Engineer: The target is an AlpA family transcriptional regulator from Lentibacter algarum. Where does our 80-residue minibinder sit on it?

Target sequence: MSKITYIALDKVLNRVDGSKSTIYAKMGEGLFPSSIKIGDRRVVWIEHEIDAMTRAYLSCPSQEELKAIVKTLETKRLEVEVSDVR

Starting binder: SEERIRILQELASTVIEILISLYEIQVRLNRRLRRLRSSEGYDEDAVEIVEGMLIRVREMRAEAFAIWEFLDEQIERLQQ

Analyst: On a mostly helical site, where target Ala56, Ala68 and Ile69 offer nonpolar surface, Arg55, Glu65 and Lys71 supply charges, and Ser59 to Ser62 form a loop. Nothing here is measured: structures are predicted, and each effect is judged by a computed interface score. Each candidate is compared with the parent, the best design so far.

Engineer: What does E17Q do? Glu17, in the binder's first helix, forms a salt bridge with target Arg55.

Analyst: Predicted binding is sharply reduced, and the binder cannot be placed reliably. Glutamine is similar in size but neutral, so the charge probably matters.

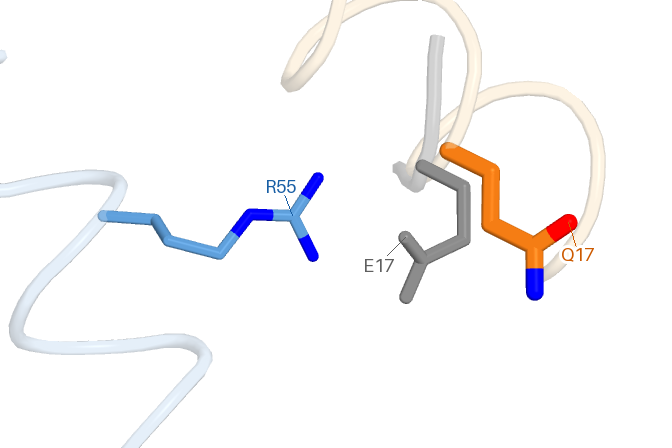
E17Q beside target Arg55, overlaid on the parent's pose, with the old side chain gray, the new one orange and target residues blue. Here and below, any dashes link polar atoms that lie close in one sampled model; the text goes by what most predictions agree on, which may be fewer bonds.

Engineer: And I20L? Binder Ile20, a turn further along, rests against target Arg55.

Analyst: Predicted binding is greatly improved, and this becomes the parent. Leu20 reaches target Ala52 and Ala56 as well as Arg55, while binder Leu19 gains contact with target Ile69. Moving the branch away from the backbone seems to fit the surface over those small alanines.

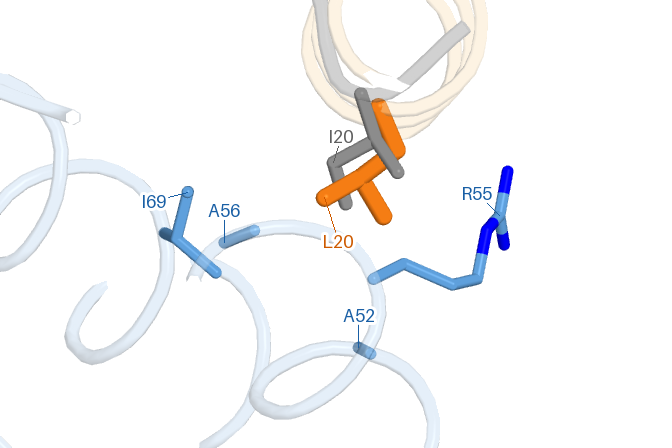
I20L with target Ala52, Arg55, Ala56 and Ile69.

Engineer: What about Y23F with F65L? Binder Tyr23 touches target Ala56, Ser59, Pro61 and Ile69 and hydrogen-bonds to Glu65. Phe65, in the binder's second helix, meets target Glu64, Glu65 and Ala68.

Analyst: The pair is predicted to be advantageous and is carried forward. Phe23 loses the Glu65 hydrogen bond and Ile69 contact, and Leu65 loses Ala68. However, binder Leu19 gains target Glu65, and binder Gln26 and Arg61 engage target Ser59. The hydroxyl appears dispensable, though neither edit can take the credit alone.

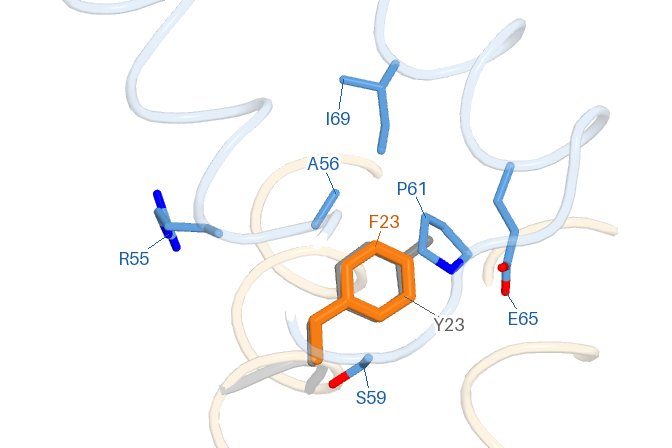
Y23F with target Ala56, Ser59, Pro61 and Glu65.

Engineer: How does S21T fare? Binder Ser21 only grazes target Arg55.

Analyst: Predicted binding is essentially unchanged, so the parent stays. Threonine is just as peripheral, which may explain why its extra methyl adds nothing.

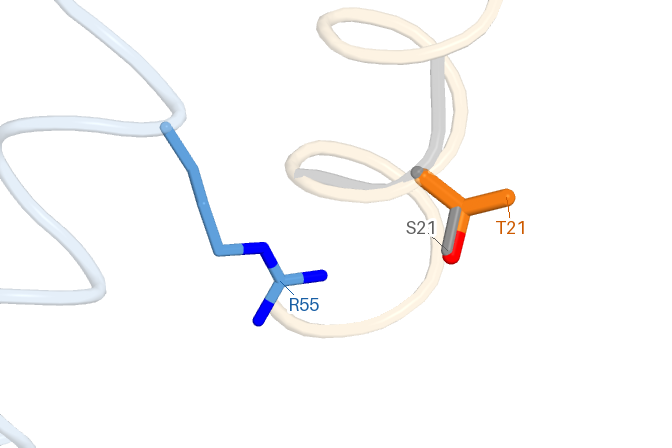
S21T near target Arg55.

Engineer: Take R61K with E76D. Binder Arg61 pairs with target Glu65 and hydrogen-bonds to the Ser59 backbone; binder Glu76 pairs with target Lys71.

Analyst: This candidate is far inferior by the score. Both salt bridges survive, but the backbone hydrogen bond goes. Arginine's broad guanidinium group may serve two partners better than lysine's amine, although the shorter Asp76 could also contribute.

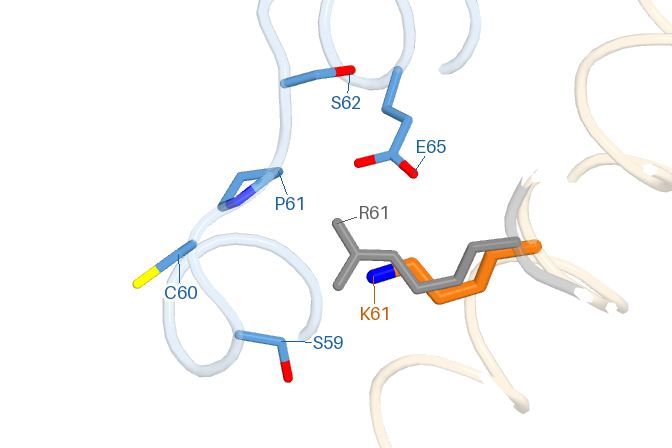
R61K with target Glu65 and the Ser59 to Ser62 loop.

Engineer: What happens with L19Q and Q26F? Binder Leu19 lies against target Glu65 and Ile69, and binder Gln26 against target Ser59.

Analyst: Together they are predicted to be very damaging. Phe26 still meets Ser59, but Gln19 only brushes Glu65. Binder Glu17 and Leu20 also lose target Arg55, and binder Phe23 loses target Pro61. A polar amide probably suits Ile69 poorly, though the new ring may share the blame.

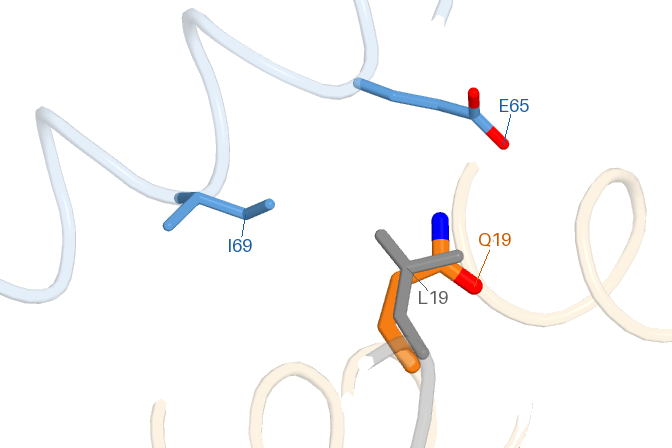
L19Q with target Glu65 and Ile69.

Engineer: And L20I with D72E? Binder Leu20 covers target Ala52, Arg55 and Ala56, while binder Asp72 lies against target Lys71 in a salt bridge.

Analyst: Predicted binding is strongly reduced. Glu72 keeps its bridge, but Ile20 loses both alanines, and binder Glu17 loses its bridge to Arg55. That agrees with the earlier preference for leucine, without clearing D72E.

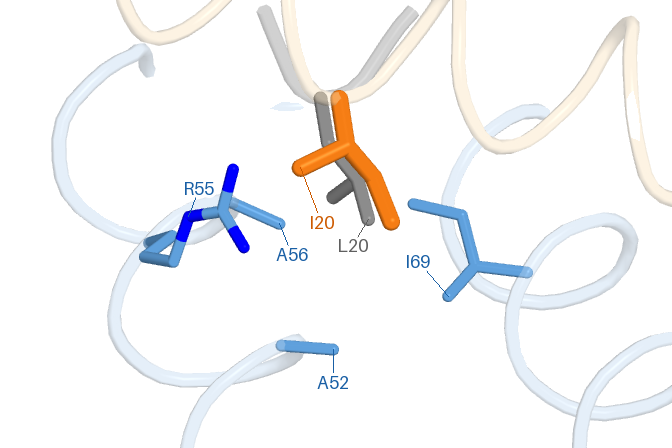
L20I with target Ala52, Arg55, Ala56 and Ile69.

Engineer: How about Q9R with L54I? Binder Gln9 touches target Thr75, and binder Leu54 has no consistent target contact.

Analyst: The pair is predicted to be tolerated, with no clear gain, so it is not kept. Arg9 still touches Thr75, and Ile54 stays off the interface. Either long polar side chain seems adequate at position 9.

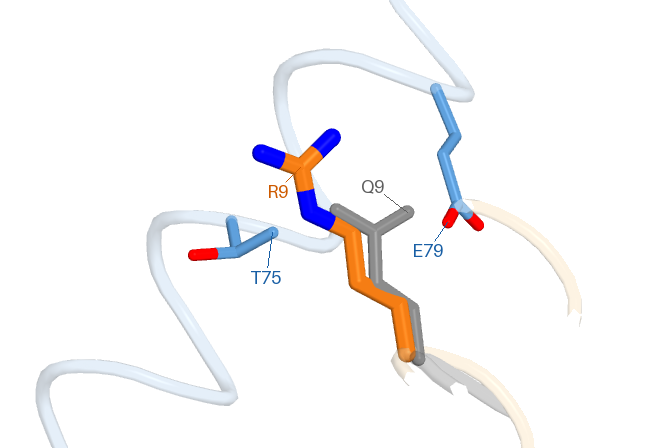
Q9R near target Thr75 and Glu79.

Engineer: What does I16Y do? Binder Ile16 sits against target Ala68, Ile69 and Thr72.

Analyst: It is predicted to be severely damaging, and no dependable arrangement of the complex emerges. Tyrosine's ring is probably too bulky for this spot against the target helix.

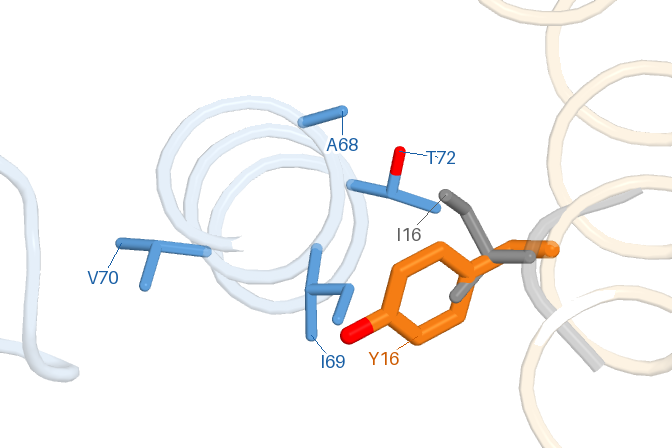
I16Y overlaid on the parent's pose, with target Ala68, Ile69, Val70 and Thr72.

Engineer: Consider F23A with L65Y. Binder Phe23 spans target Ala56, Ser59, Pro61 and Glu65; binder Leu65 touches target Glu64 and Glu65.

Analyst: By the score, it is far inferior. Tyr65 adds target Ala68, but Ala23 hardly reaches Ser59, and binder Leu19 and Gln26 lose their packing. A methyl likely cannot fill the space the ring leaves, though the edits are not separated here.

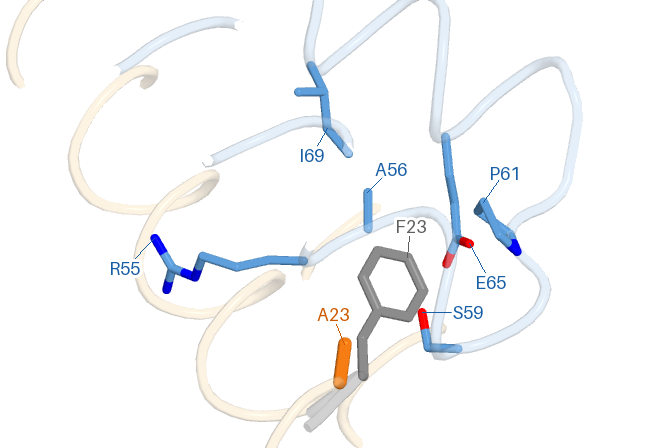
F23A with target Ala56, Ser59, Pro61 and Glu65.

Engineer: And R61E alone? Binder Arg61 links target Glu65 and the Ser59 backbone.

Analyst: Predicted binding is greatly reduced. Glu61 puts a negative charge near Glu65, while binder Phe23 loses its backbone hydrogen bond to Ser59 and binder Gln26 loses its contact there. Repulsion and a looser hold on the loop are plausible causes.

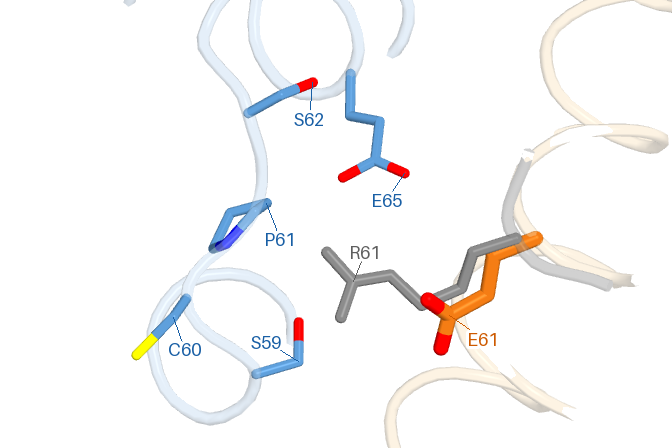
R61E with target Glu65 and the Ser59 to Ser62 loop.

Engineer: What of I16L with R61M? Binder Ile16 contacts target Ala68, Ile69 and Thr72, and Arg61 has those same polar links.

Analyst: The combination is predicted to be highly damaging, with a placement too uncertain to read contacts from. Methionine cannot form a salt bridge, and leucine may fit differently from isoleucine; either could be responsible.

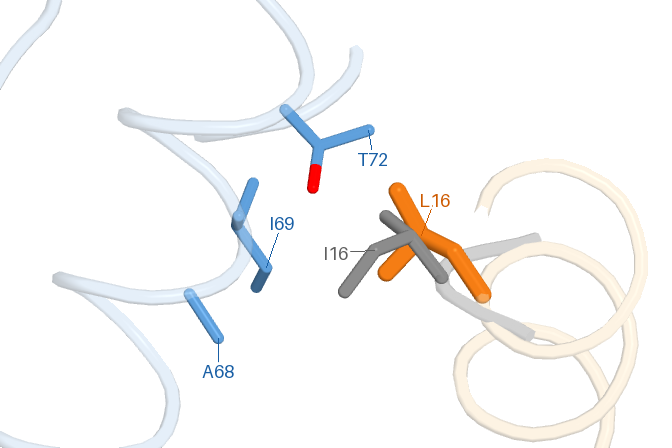
I16L overlaid on the parent's pose, with target Ala68, Ile69 and Thr72.

Engineer: Suppose those two residues, facing the same target helix and loop, instead get I16V and R61Q?

Analyst: Predicted binding is again much reduced. Val16 keeps target Ile69 and Thr72 but loses Ala68, and Gln61 only skims target Glu65. Thinner packing and the missing charge may both count.

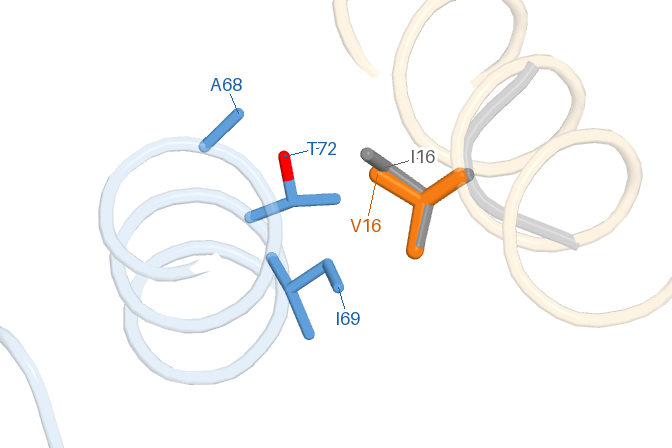
I16V with target Ala68, Ile69 and Thr72.

Engineer: How do E17G and D72L fare? Binder Glu17 and Asp72 form salt bridges with target Arg55 and Lys71, respectively.

Analyst: The candidate is markedly inferior by the score. Gly17 makes no lasting contact, Leu72 touches Lys71 without pairing with its charge, and binder Leu20 loses Arg55. Removing both bridges probably hurts, and glycine may also destabilize the helix.

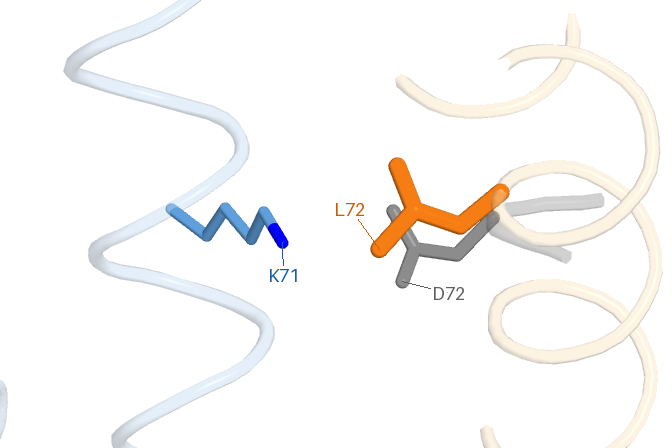
D72L beside target Lys71.

Engineer: And Q9N with A12V? Binder Gln9 meets target Thr75, while binder Ala12 scarcely reaches target Thr72.

Analyst: They are predicted to be very damaging, and the binder finds no trustworthy position. Valine might crowd the target helix, or asparagine fall short, but there are no contacts to settle it.

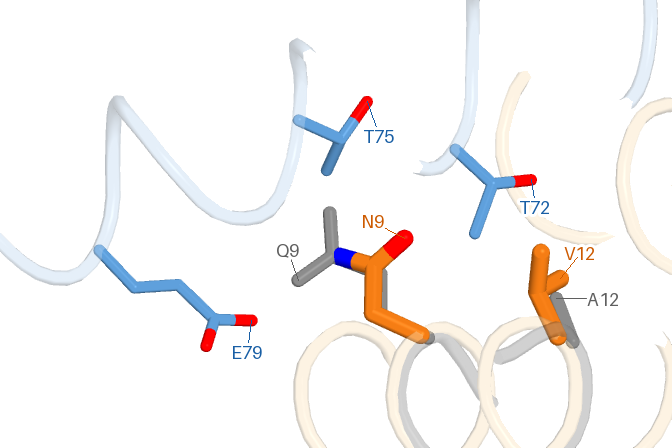
Q9N and A12V overlaid on the parent's pose, with target Thr72, Thr75 and Glu79.

Engineer: What about S13E with F23L? Binder Ser13 lightly brushes target Thr72 and Lys76; binder Phe23 covers target Ala56, Ser59, Pro61 and Glu65.

Analyst: Predicted binding is reduced. Glu13 now rests on Thr72 and Lys76, but Leu23 loses Glu65 and the backbone hydrogen bond to Ser59. Binder Gln26 and Arg61 lose their links to Ser59 too. Leucine seems an incomplete substitute for the ring, though Glu13's own effect is unknown.

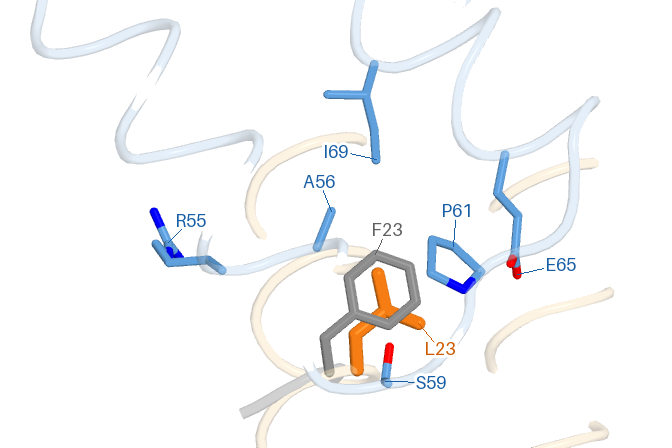
F23L with target Ala56, Ser59, Pro61 and Glu65.

Engineer: And V27A with E76Q? Binder Val27 touches target Leu58, and binder Glu76 forms a salt bridge with target Lys71.

Analyst: This candidate is superior by the score and becomes the parent. Ala27 makes a backbone hydrogen bond to target Ser59, binder Arg61 adds one to the backbone of target Cys60, and binder Glu24 settles against target Arg55. Gln76 only grazes Lys71. A smaller residue at 27 may let the loop sit closer, but neither edit is seen alone.

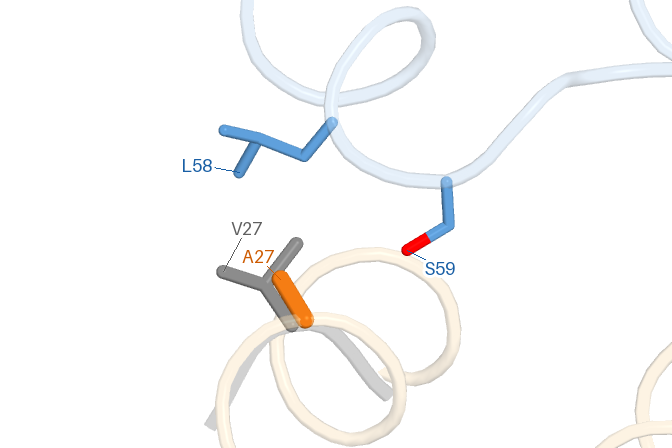
V27A with target Leu58 and Ser59.

Engineer: Which design is best overall?

Analyst: That one, carrying I20L, Y23F, V27A, F65L and E76Q. Its predicted binding is greatly improved over the start, and its interface is modelled with confidence.

Final binder: SEERIRILQELASTVIEILLSLFEIQARLNRRLRRLRSSEGYDEDAVEIVEGMLIRVREMRAEALAIWEFLDEQIQRLQQ

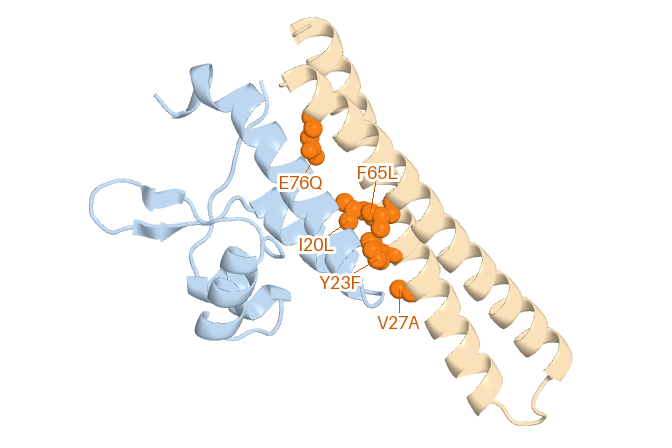
The final complex, with the target pale blue, the binder pale orange and side chains that differ from the start as orange spheres.

Engineer: So what does this target want from a binder?

Analyst: The predictions favor a closely fitted nonpolar core. On the binder, that means Ile16 against target Ala68, Ile69 and Thr72, Leu19 against target Ile69, Leu20 over target Ala52 and Ala56, and the Phe23 ring beside target Pro61.

Around it, they favor complementary charges: binder Glu17 for target Arg55, binder Arg61 for target Glu65 and the loop backbone, and probably binder Asp72 for target Lys71. A small residue at binder position 27 may help, while the charge at 76 appears dispensable. Binder Glu24 and Trp68 also make contacts, but no candidate varies them.

The clearest things to avoid are tyrosine at binder position 16, isoleucine at 20, neutralizing 17 and reversing the charge at 61. Paired edits also argue, less directly, against a polar residue at 19, removing the ring at 23, or even lysine at 61.